# Side-chain swaps in a minibinder against a bacterial response regulatory domain

The starting design was a 64-residue minibinder, two helices joined by a loop, modelled against a bacterial response regulatory domain-containing protein. All structures and binding effects described here were computed rather than measured.

Target sequence: MYRILIVDDNFENRQLLAEILREIAECDFAANGLEAVNAYNLSIKKNPYNLILLDIEMPGINGLEILKKIRESEKTAGIRLGEGVPIIIVTAYEKRFLEAFNYGCDDYVLKPIDPDILVKKIEQKMRI

Starting design: NARLERLEKELDALQKTMEENGYLPLNDSPASKAAVKAFKDLHDEVQEERREERRRERREERRQ

In silico complex, binder last:
Amino acid sequence: MYRILIVDDNFENRQLLAEILREIAECDFAANGLEAVNAYNLSIKKNPYNLILLDIEMPGINGLEILKKIRESEKTAGIRLGEGVPIIIVTAYEKRFLEAFNYGCDDYVLKPIDPDILVKKIEQKMRI
Amino acid sequence: NARLERLEKELDALQKTMEENGYLPLNDSPASKAAVKAFKDLHDEVQEERREERRRERREERRQ
């Protein structure tokens, strides 16, 4: 059973994602950047997440800054380029698509979420 | 690593082309769909080559 961190400030979105993934993952939740970075940092010491789903379109929250902070935490912890936790961004809008990859995401999923596409992308990015 | 350097340069060039032409996931034109797929494939290839390089380094470290 994989461990996935879902970063999304909307309870109903988190519930939808967790239900889609219930057969392949145990999901933890973060509603903001502080929670996400804290959860990530705790995980690398004990039981690492296999993947992070990050919604970059949270009102009032810069989702790309969350991505950047997670990657900075990895660098500080000595995790090498290419070996960081897989991060898939979730977005309804494409204008920050290339910027997200520059900040270190590994894939994207467009809203509205197609469950089959999401699961396929997660399985493609999951590290053994 | 010459392969990684070539792949990184190709990825940078493709990204610039996509920025200049508006090739993005929601653009339905065939050129945009192809560019987005190519970008994702090339990005994955770069990441895999980085992991392969690290695996080679770890094997060398164990021999010493």
């Amino acid at each position: 059973m994989y461990r996935i961190l879902i970063v999304d400030d909307n309870f109903e979105n988190r519930q939808l994602l967790a239900e889609i993934l219930r057969e392949i993952a145990e999901c933890d939740f973060a509603a903001n950047g502080l929670e996400a970075v804290n959860a990530y940092n705790l995980s690398i010491k004990k039981n690492p997440y296999n993947l992070i789903l990050l919604d970059i379109e949270m009102p009032g929250i810069n989702g790309l800054e969350i991505l950047k902070k997670i990657r900075e935490s990895e660098k500080t912890a000595g995790i090498r380029l290419g070996e960081g936790v897989p991060i898939i961004i979730v977005t309804a809008y494409e204008k920050r698509f290339l910027e997200a990859f520059n900040y270190g995401c590994d894939d994207y999923v467009l809203k509205p979420i197609d469950p089959d596409i999401l699961v396929k992308k997660i399985e493609q990015k999951m590290r053994i | 690593n010459a392969r990684l350097e070539r792949l990184e340069k190709e990825l940078d060039a493709l990204q610039k082309t996509m920025e200049e032409n508006g090739y993005l996931p929601l653009n339905d034109s065939p050129a945009s769909k192809a560019a987005v797929k190519a970008f994702k494939d090339l990005h994955d290839e770069v990441q895999e080559e980085r992991r392969e390089e690290r695996r080679r380094e770890r094997r060398e470290e164990r021999r010493q």

The binder's first helix rested on target Leu98, and its loop lay across target Glu94, Phe97, Tyr108 and Leu110. Its second helix covered the target's hydrophobic patch of Phe97, Leu98 and Phe101, then ran on to the target loop spanning Arg80 to Glu83. Each variant was made from the best design so far, called the working design.

1. Leu24, in the binder's loop against target Glu94 and Phe97, was changed to Asn. The swap left the predicted interaction essentially alone and was not kept. Asn24 touched only Glu94, and binder Leu26 lost its backbone hydrogen bond to that residue, suggesting that some loop contacts were dispensable.

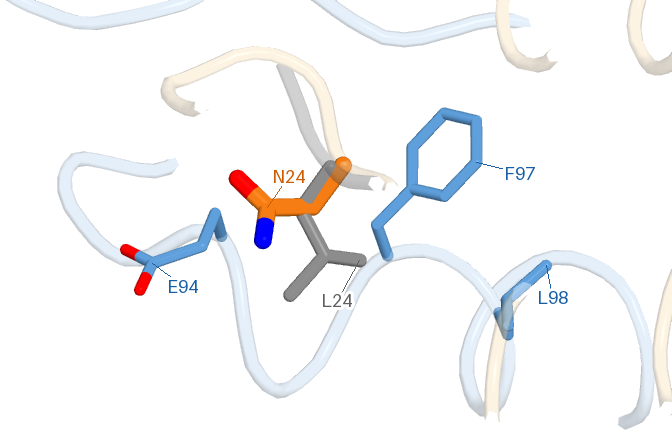
Leu24 to Asn beside target Glu94, Phe97 and Leu98, with the old side chain gray, the new one orange and target residues blue. In every panel, a dashed line is a polar contact in that particular model; the description keeps to bonds found in a majority of the models.

2. The second helix received Phe39 to Met and Arg54 to Gln. Phe39 had nestled against target Phe97, Leu98 and Phe101, and Arg54 against target Arg80 and Glu83. The outcome was a large loss of predicted binding. No reliable complex emerged; flexible methionine may have filled the patch less well than a broad ring, though neither swap was tested alone.

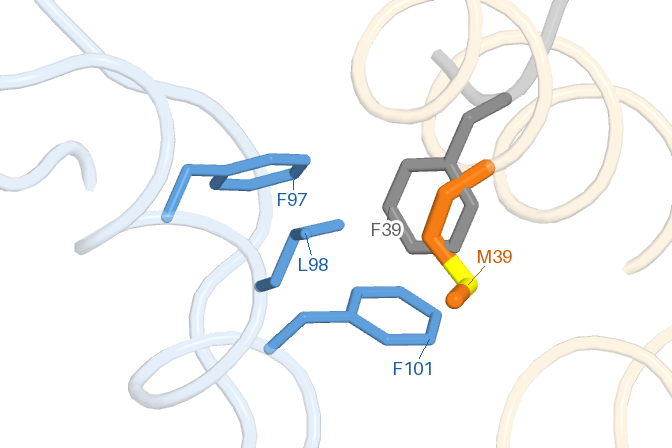
Phe39 to Met beside target Phe97, Leu98 and Phe101.

3. This variant combined Pro25 to Tyr, Leu26 to Phe and Arg51 to Lys. The two loop residues had covered target Glu94, Phe97, Tyr108 and Leu110, while Arg51 hydrogen-bonded to the backbone of target Gly82. It was predicted to be a far weaker binder than the working design. Its placement was uncertain, so crowding by the new rings remained a conjecture.

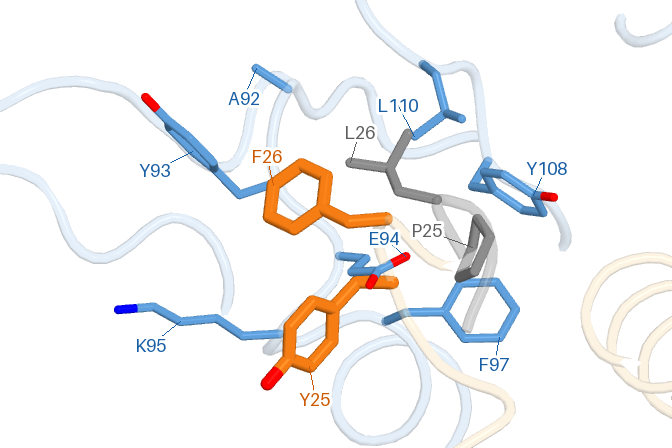
Pro25 to Tyr and Leu26 to Phe, overlaid on the earlier pose near target Glu94, Phe97, Tyr108 and Leu110.

4. Gln15, which leaned from the first helix onto target Leu98, was changed to Lys. The modelled grip loosened sharply. The binder could not be placed with confidence, but a charge may have been unwelcome at the edge of the hydrophobic patch.

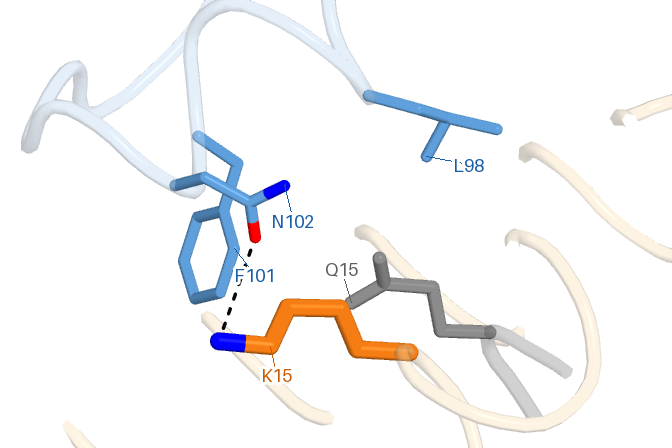
Gln15 to Lys beside target Leu98, Phe101 and Asn102.

5. Met18 to Leu and His43 to Gln altered residues that touched target Leu98 and Phe101, respectively. In the prediction, this mutant looked like a long step backward. Either swap might have disturbed the fit around the patch, and there was no dependable structure to distinguish them.

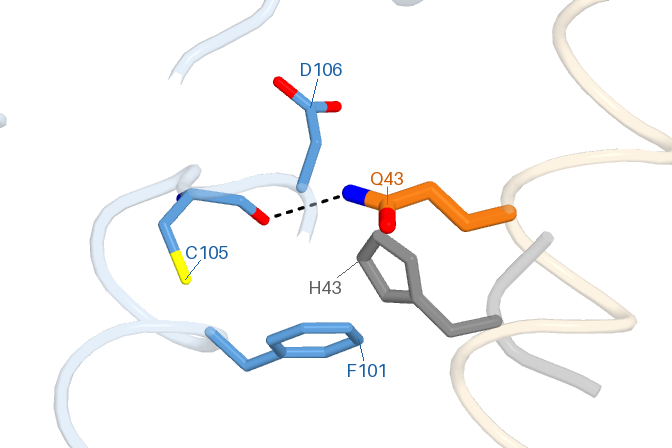
His43 to Gln beside target Phe101, Cys105 and Asp106.

6. Leu24 to Phe, Leu26 to Ile and Val36 to Ala came together. The leucines had contacted target Glu94, Phe97 and Leu110, while Val36 grazed target Phe97 and Tyr108. These swaps greatly weakened the predicted interaction. No trustworthy pose explained why, although keeping the side chains nonpolar was evidently not enough.

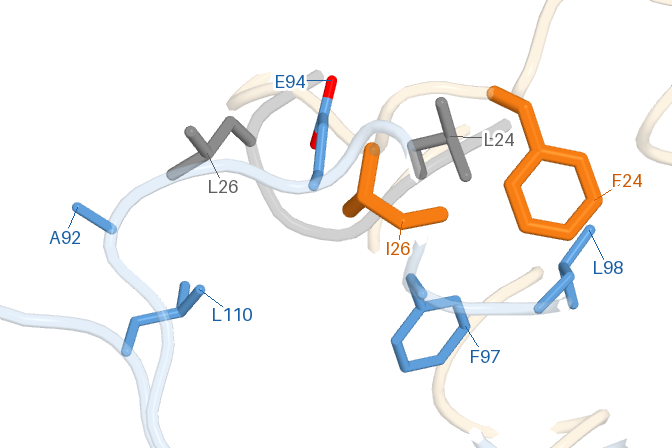
Leu26 to Ile and Leu24 to Phe, overlaid on the earlier pose near target Glu94, Phe97 and Leu110.

7. Lys40, on the second helix, was changed to Ile. The lysine had lain against target Phe101 and Tyr108 and formed a salt bridge with target Asp107. The outcome was a gain in predicted binding, and this became the working design. Ile40 kept both aromatic contacts and added target Phe97. Burying a branched hydrocarbon among these rings probably outweighed the lost salt bridge.

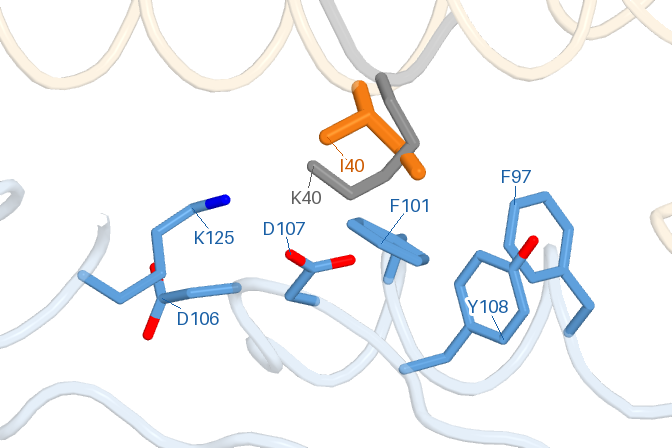
Lys40 to Ile among target Phe97, Phe101, Asp107 and Tyr108.

8. Gln15 to Asn, Leu24 to Lys and Arg51 to Lys changed residues touching, in turn, target Leu98, the Glu94 and Phe97 pair, and Gly82. The variant was computed to be a much weaker binder than the working design. With its pose unresolved, the cause was unclear. Both variants carrying Lys51 fared badly, but neither isolated it.

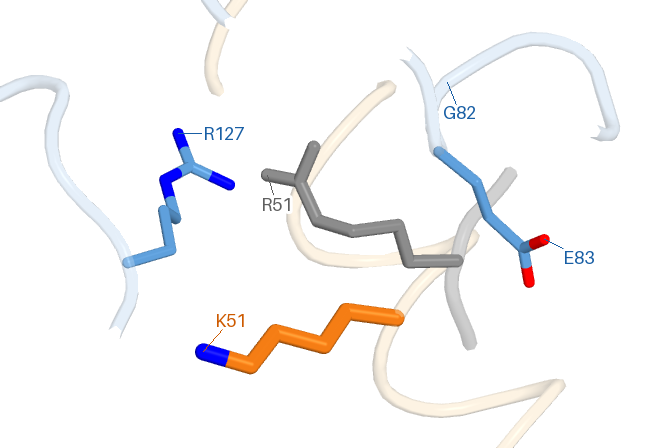
Arg51 to Lys beside target Gly82, Glu83 and Arg127.

9. The next swaps were Leu24 to Ile, Arg50 to Phe and Glu57 to Asp. Leu24 had touched target Glu94 and Phe97, Arg50 had rested on target Leu81, and Glu57 had paired with target Arg80. The predicted grip loosened. Phe50 still met Leu81, but Ile24 only brushed Glu94 and Asp57 lost the salt bridge, perhaps because aspartate is shorter. Binder Arg58 also lost its salt bridge to target Glu83.

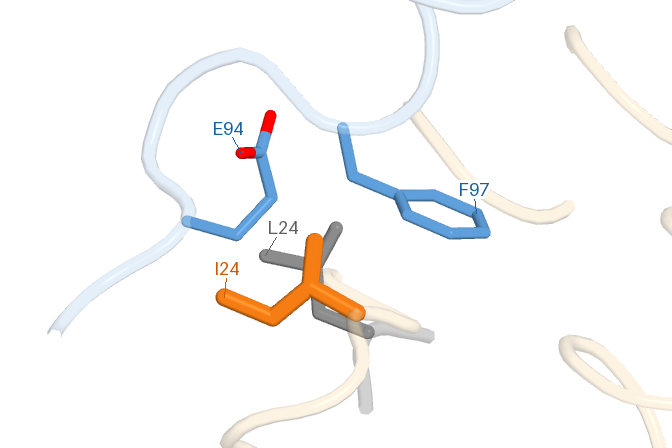
Leu24 to Ile beside target Glu94 and Phe97.

10. His43 to Asn was paired with Arg54 to Asn. His43 had touched target Phe101 and hydrogen-bonded to the backbone of target Cys105; Arg54 had lain against target Glu83 and the like-charged Arg80. The mutant looked like an improvement in predicted binding and became the working design. Asn43 retained the Phe101 contact, Asn54 hydrogen-bonded to target Glu83 and the Leu81 backbone, and binder Glu61 gained a salt bridge to Arg80. Trading repulsion for hydrogen bonds plausibly helped, though the swaps were not separated.

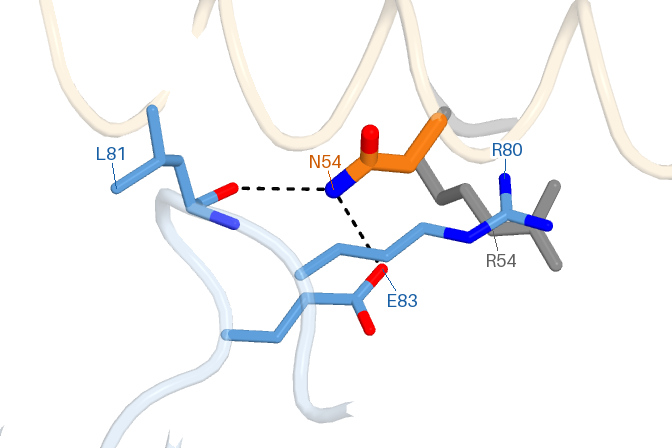
Arg54 to Asn beside target Arg80, Leu81 and Glu83.

11. This variant carried Gln15 to Ala, Leu26 to Gly and Lys33 to Ile. Gln15 had touched target Leu98, Leu26 had engaged target Glu94 and Leu110, and Lys33 had no lasting target contact. Together the swaps strengthened the predicted interaction, and all entered the working design. Ala15 still met Leu98, Gly26 merely skimmed Leu110, and Ile33 found no steady partner. Binder Met18 now reached target Phe97, so smaller side chains may have let the first helix settle closer, although no single swap could be credited.

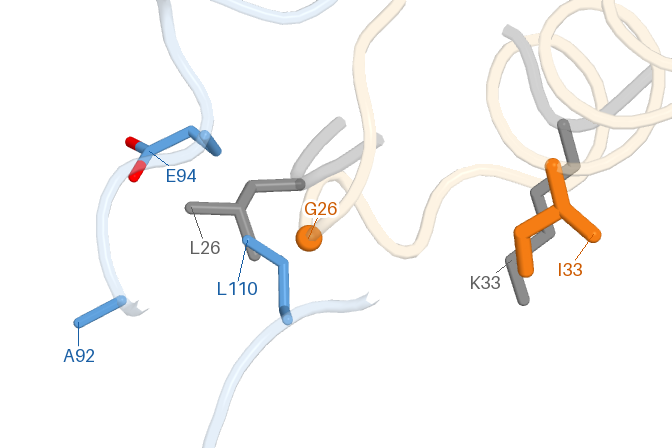
Leu26 to Gly and Lys33 to Ile, shown with target Ala92, Glu94 and Leu110.

12. Asn43 to Gln, Asp44 to Asn and Arg50 to Trp all fell on the second helix. Asn43 had touched target Phe101, Asp44 had formed a salt bridge with target Lys125, and Arg50 had met target Leu81. The outcome was a large loss of computed binding. Each position kept its partner, but the salt bridge became a hydrogen bond, and binder Met18 and Val36 came away from target Phe97. Weaker charge attraction and looser packing may both have contributed.

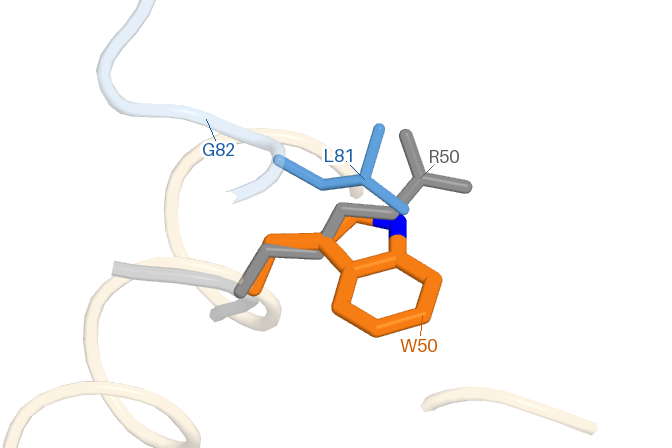
Arg50 to Trp beside target Leu81 and Gly82.

13. Asn43 to Met and Glu57 to Asp altered a contact with target Phe101 and a salt bridge to target Arg80. The variant was predicted to bind more weakly than the working design. Met43 still lay on Phe101, whereas Asp57 scarcely reached Arg80. As in variant 9, the shorter acid was a plausible but unproven cause.

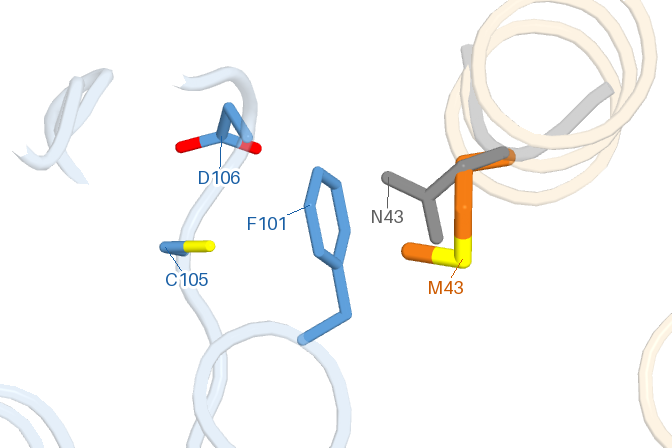
Asn43 to Met beside target Phe101, Cys105 and Asp106.

14. Ala15 to Lys and Arg50 to Met replaced residues resting on target Leu98 and Leu81, respectively. The modelled grip loosened. Both contacts survived, Lys15 added a hydrogen bond to target Asn102, and Met50 reached target Gly82, but binder Met18 lost target Phe97. Together with variant 4, this suggested that lysine suited position 15 poorly.

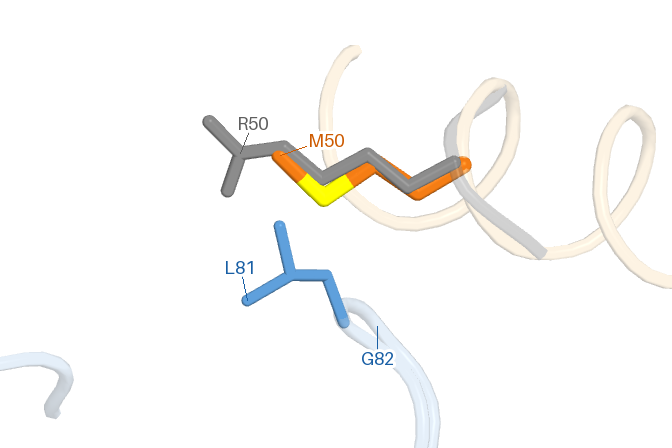
Arg50 to Met beside target Leu81 and Gly82.

15. Gly26, the loop residue that skimmed target Leu110, was changed to Ala. In predicted binding, the mutant looked like a wash, and glycine stayed. Ala26 touched target Glu94 and restored the backbone hydrogen bond to it, again implying that this bond brought little net benefit.

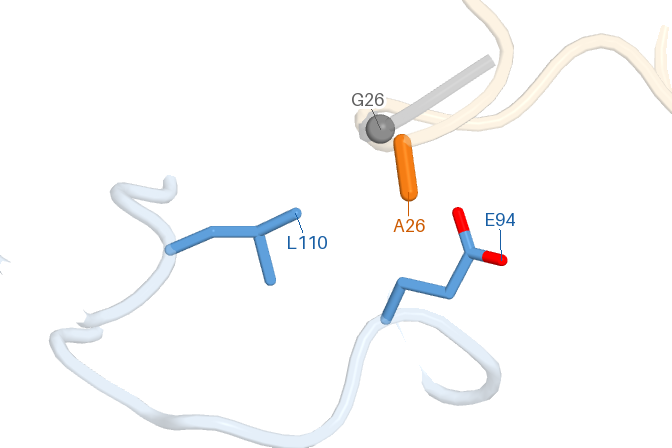
Gly26 to Ala beside target Glu94 and Leu110.

16. Ala15 to Val was combined with Glu61 to His. Ala15 had touched target Leu98, and Glu61 had paired with target Arg80. The swaps severely weakened the predicted interaction. His61 had no steady partner, and although Val15 met Leu98, binder Met18 and Glu19 lost target Phe97 and Leu98, respectively. Branched valine may have nudged the helix away, the missing salt bridge may have mattered, or both.

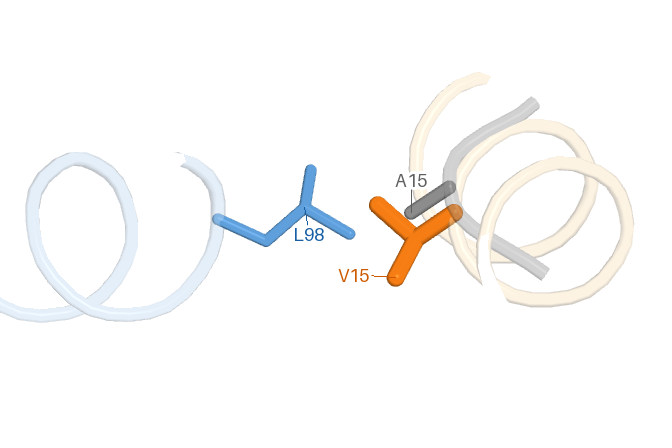
Ala15 to Val beside target Leu98.

17. Pro25 to Ala accompanied Asn54 to Arg. Pro25 had rested on target Phe97 and Leu110, and Asn54 had hydrogen-bonded to target Leu81 and Glu83. The outcome was a large loss of predicted binding. Ala25 kept only Phe97, Arg54 touched Glu83 without either hydrogen bond, and binder Ala15 left target Leu98. A more flexible loop and the lost bonds were both possible causes.

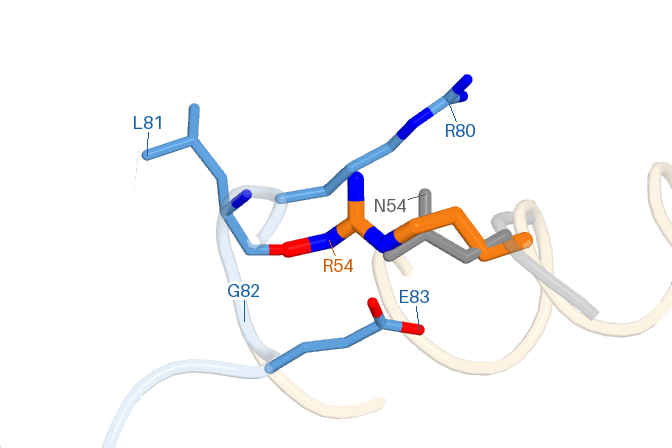
Asn54 to Arg beside target Arg80, Leu81, Gly82 and Glu83.

The best design overall was variant 11, predicted to bind far better than the start, with a confidently modelled interface. It carried Gln15 to Ala, Leu26 to Gly, Lys33 to Ile, Lys40 to Ile, His43 to Asn and Arg54 to Asn.

Final design: NARLERLEKELDALAKTMEENGYLPGNDSPASIAAVKAFIDLNDEVQEERREENRRERREERRQ

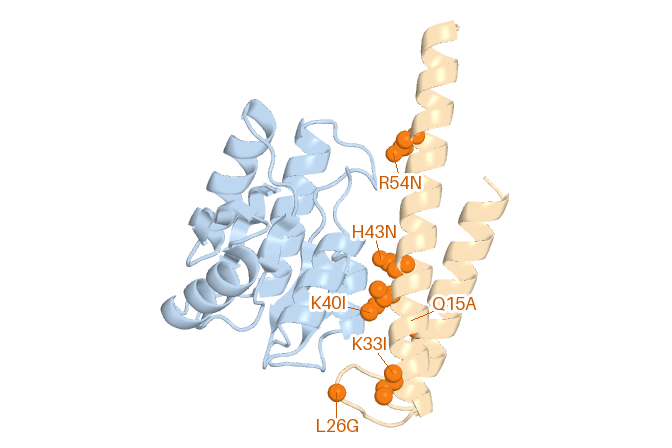
The final complex, with the target pale blue, the binder pale orange and side chains that differ from the start as orange spheres.

The predictions favored close nonpolar cover of target Phe97, Leu98 and Phe101, supplied by binder Met18, Pro25, Val36, Phe39 and Ile40. The clearest evidence was at position 40, where isoleucine outperformed a salt-bridging lysine. At the patch's edge, the preferred design had compact side chains, Ala15 and Asn43, while position 26 accepted glycine or alanine.

Beyond the patch, the predictions favored polar partners of suitable reach: binder Asp44 for target Lys125, binder Arg51 and Asn54 for hydrogen bonds to the target loop, and binder Glu57 and Glu61 for target Arg80. They argued against lysine at binder position 15. More tentatively, because those swaps came in combinations, they argued against valine there, aromatic bulk in the binder's loop, arginine at position 54, and shortening or neutralizing the salt-bridging acids.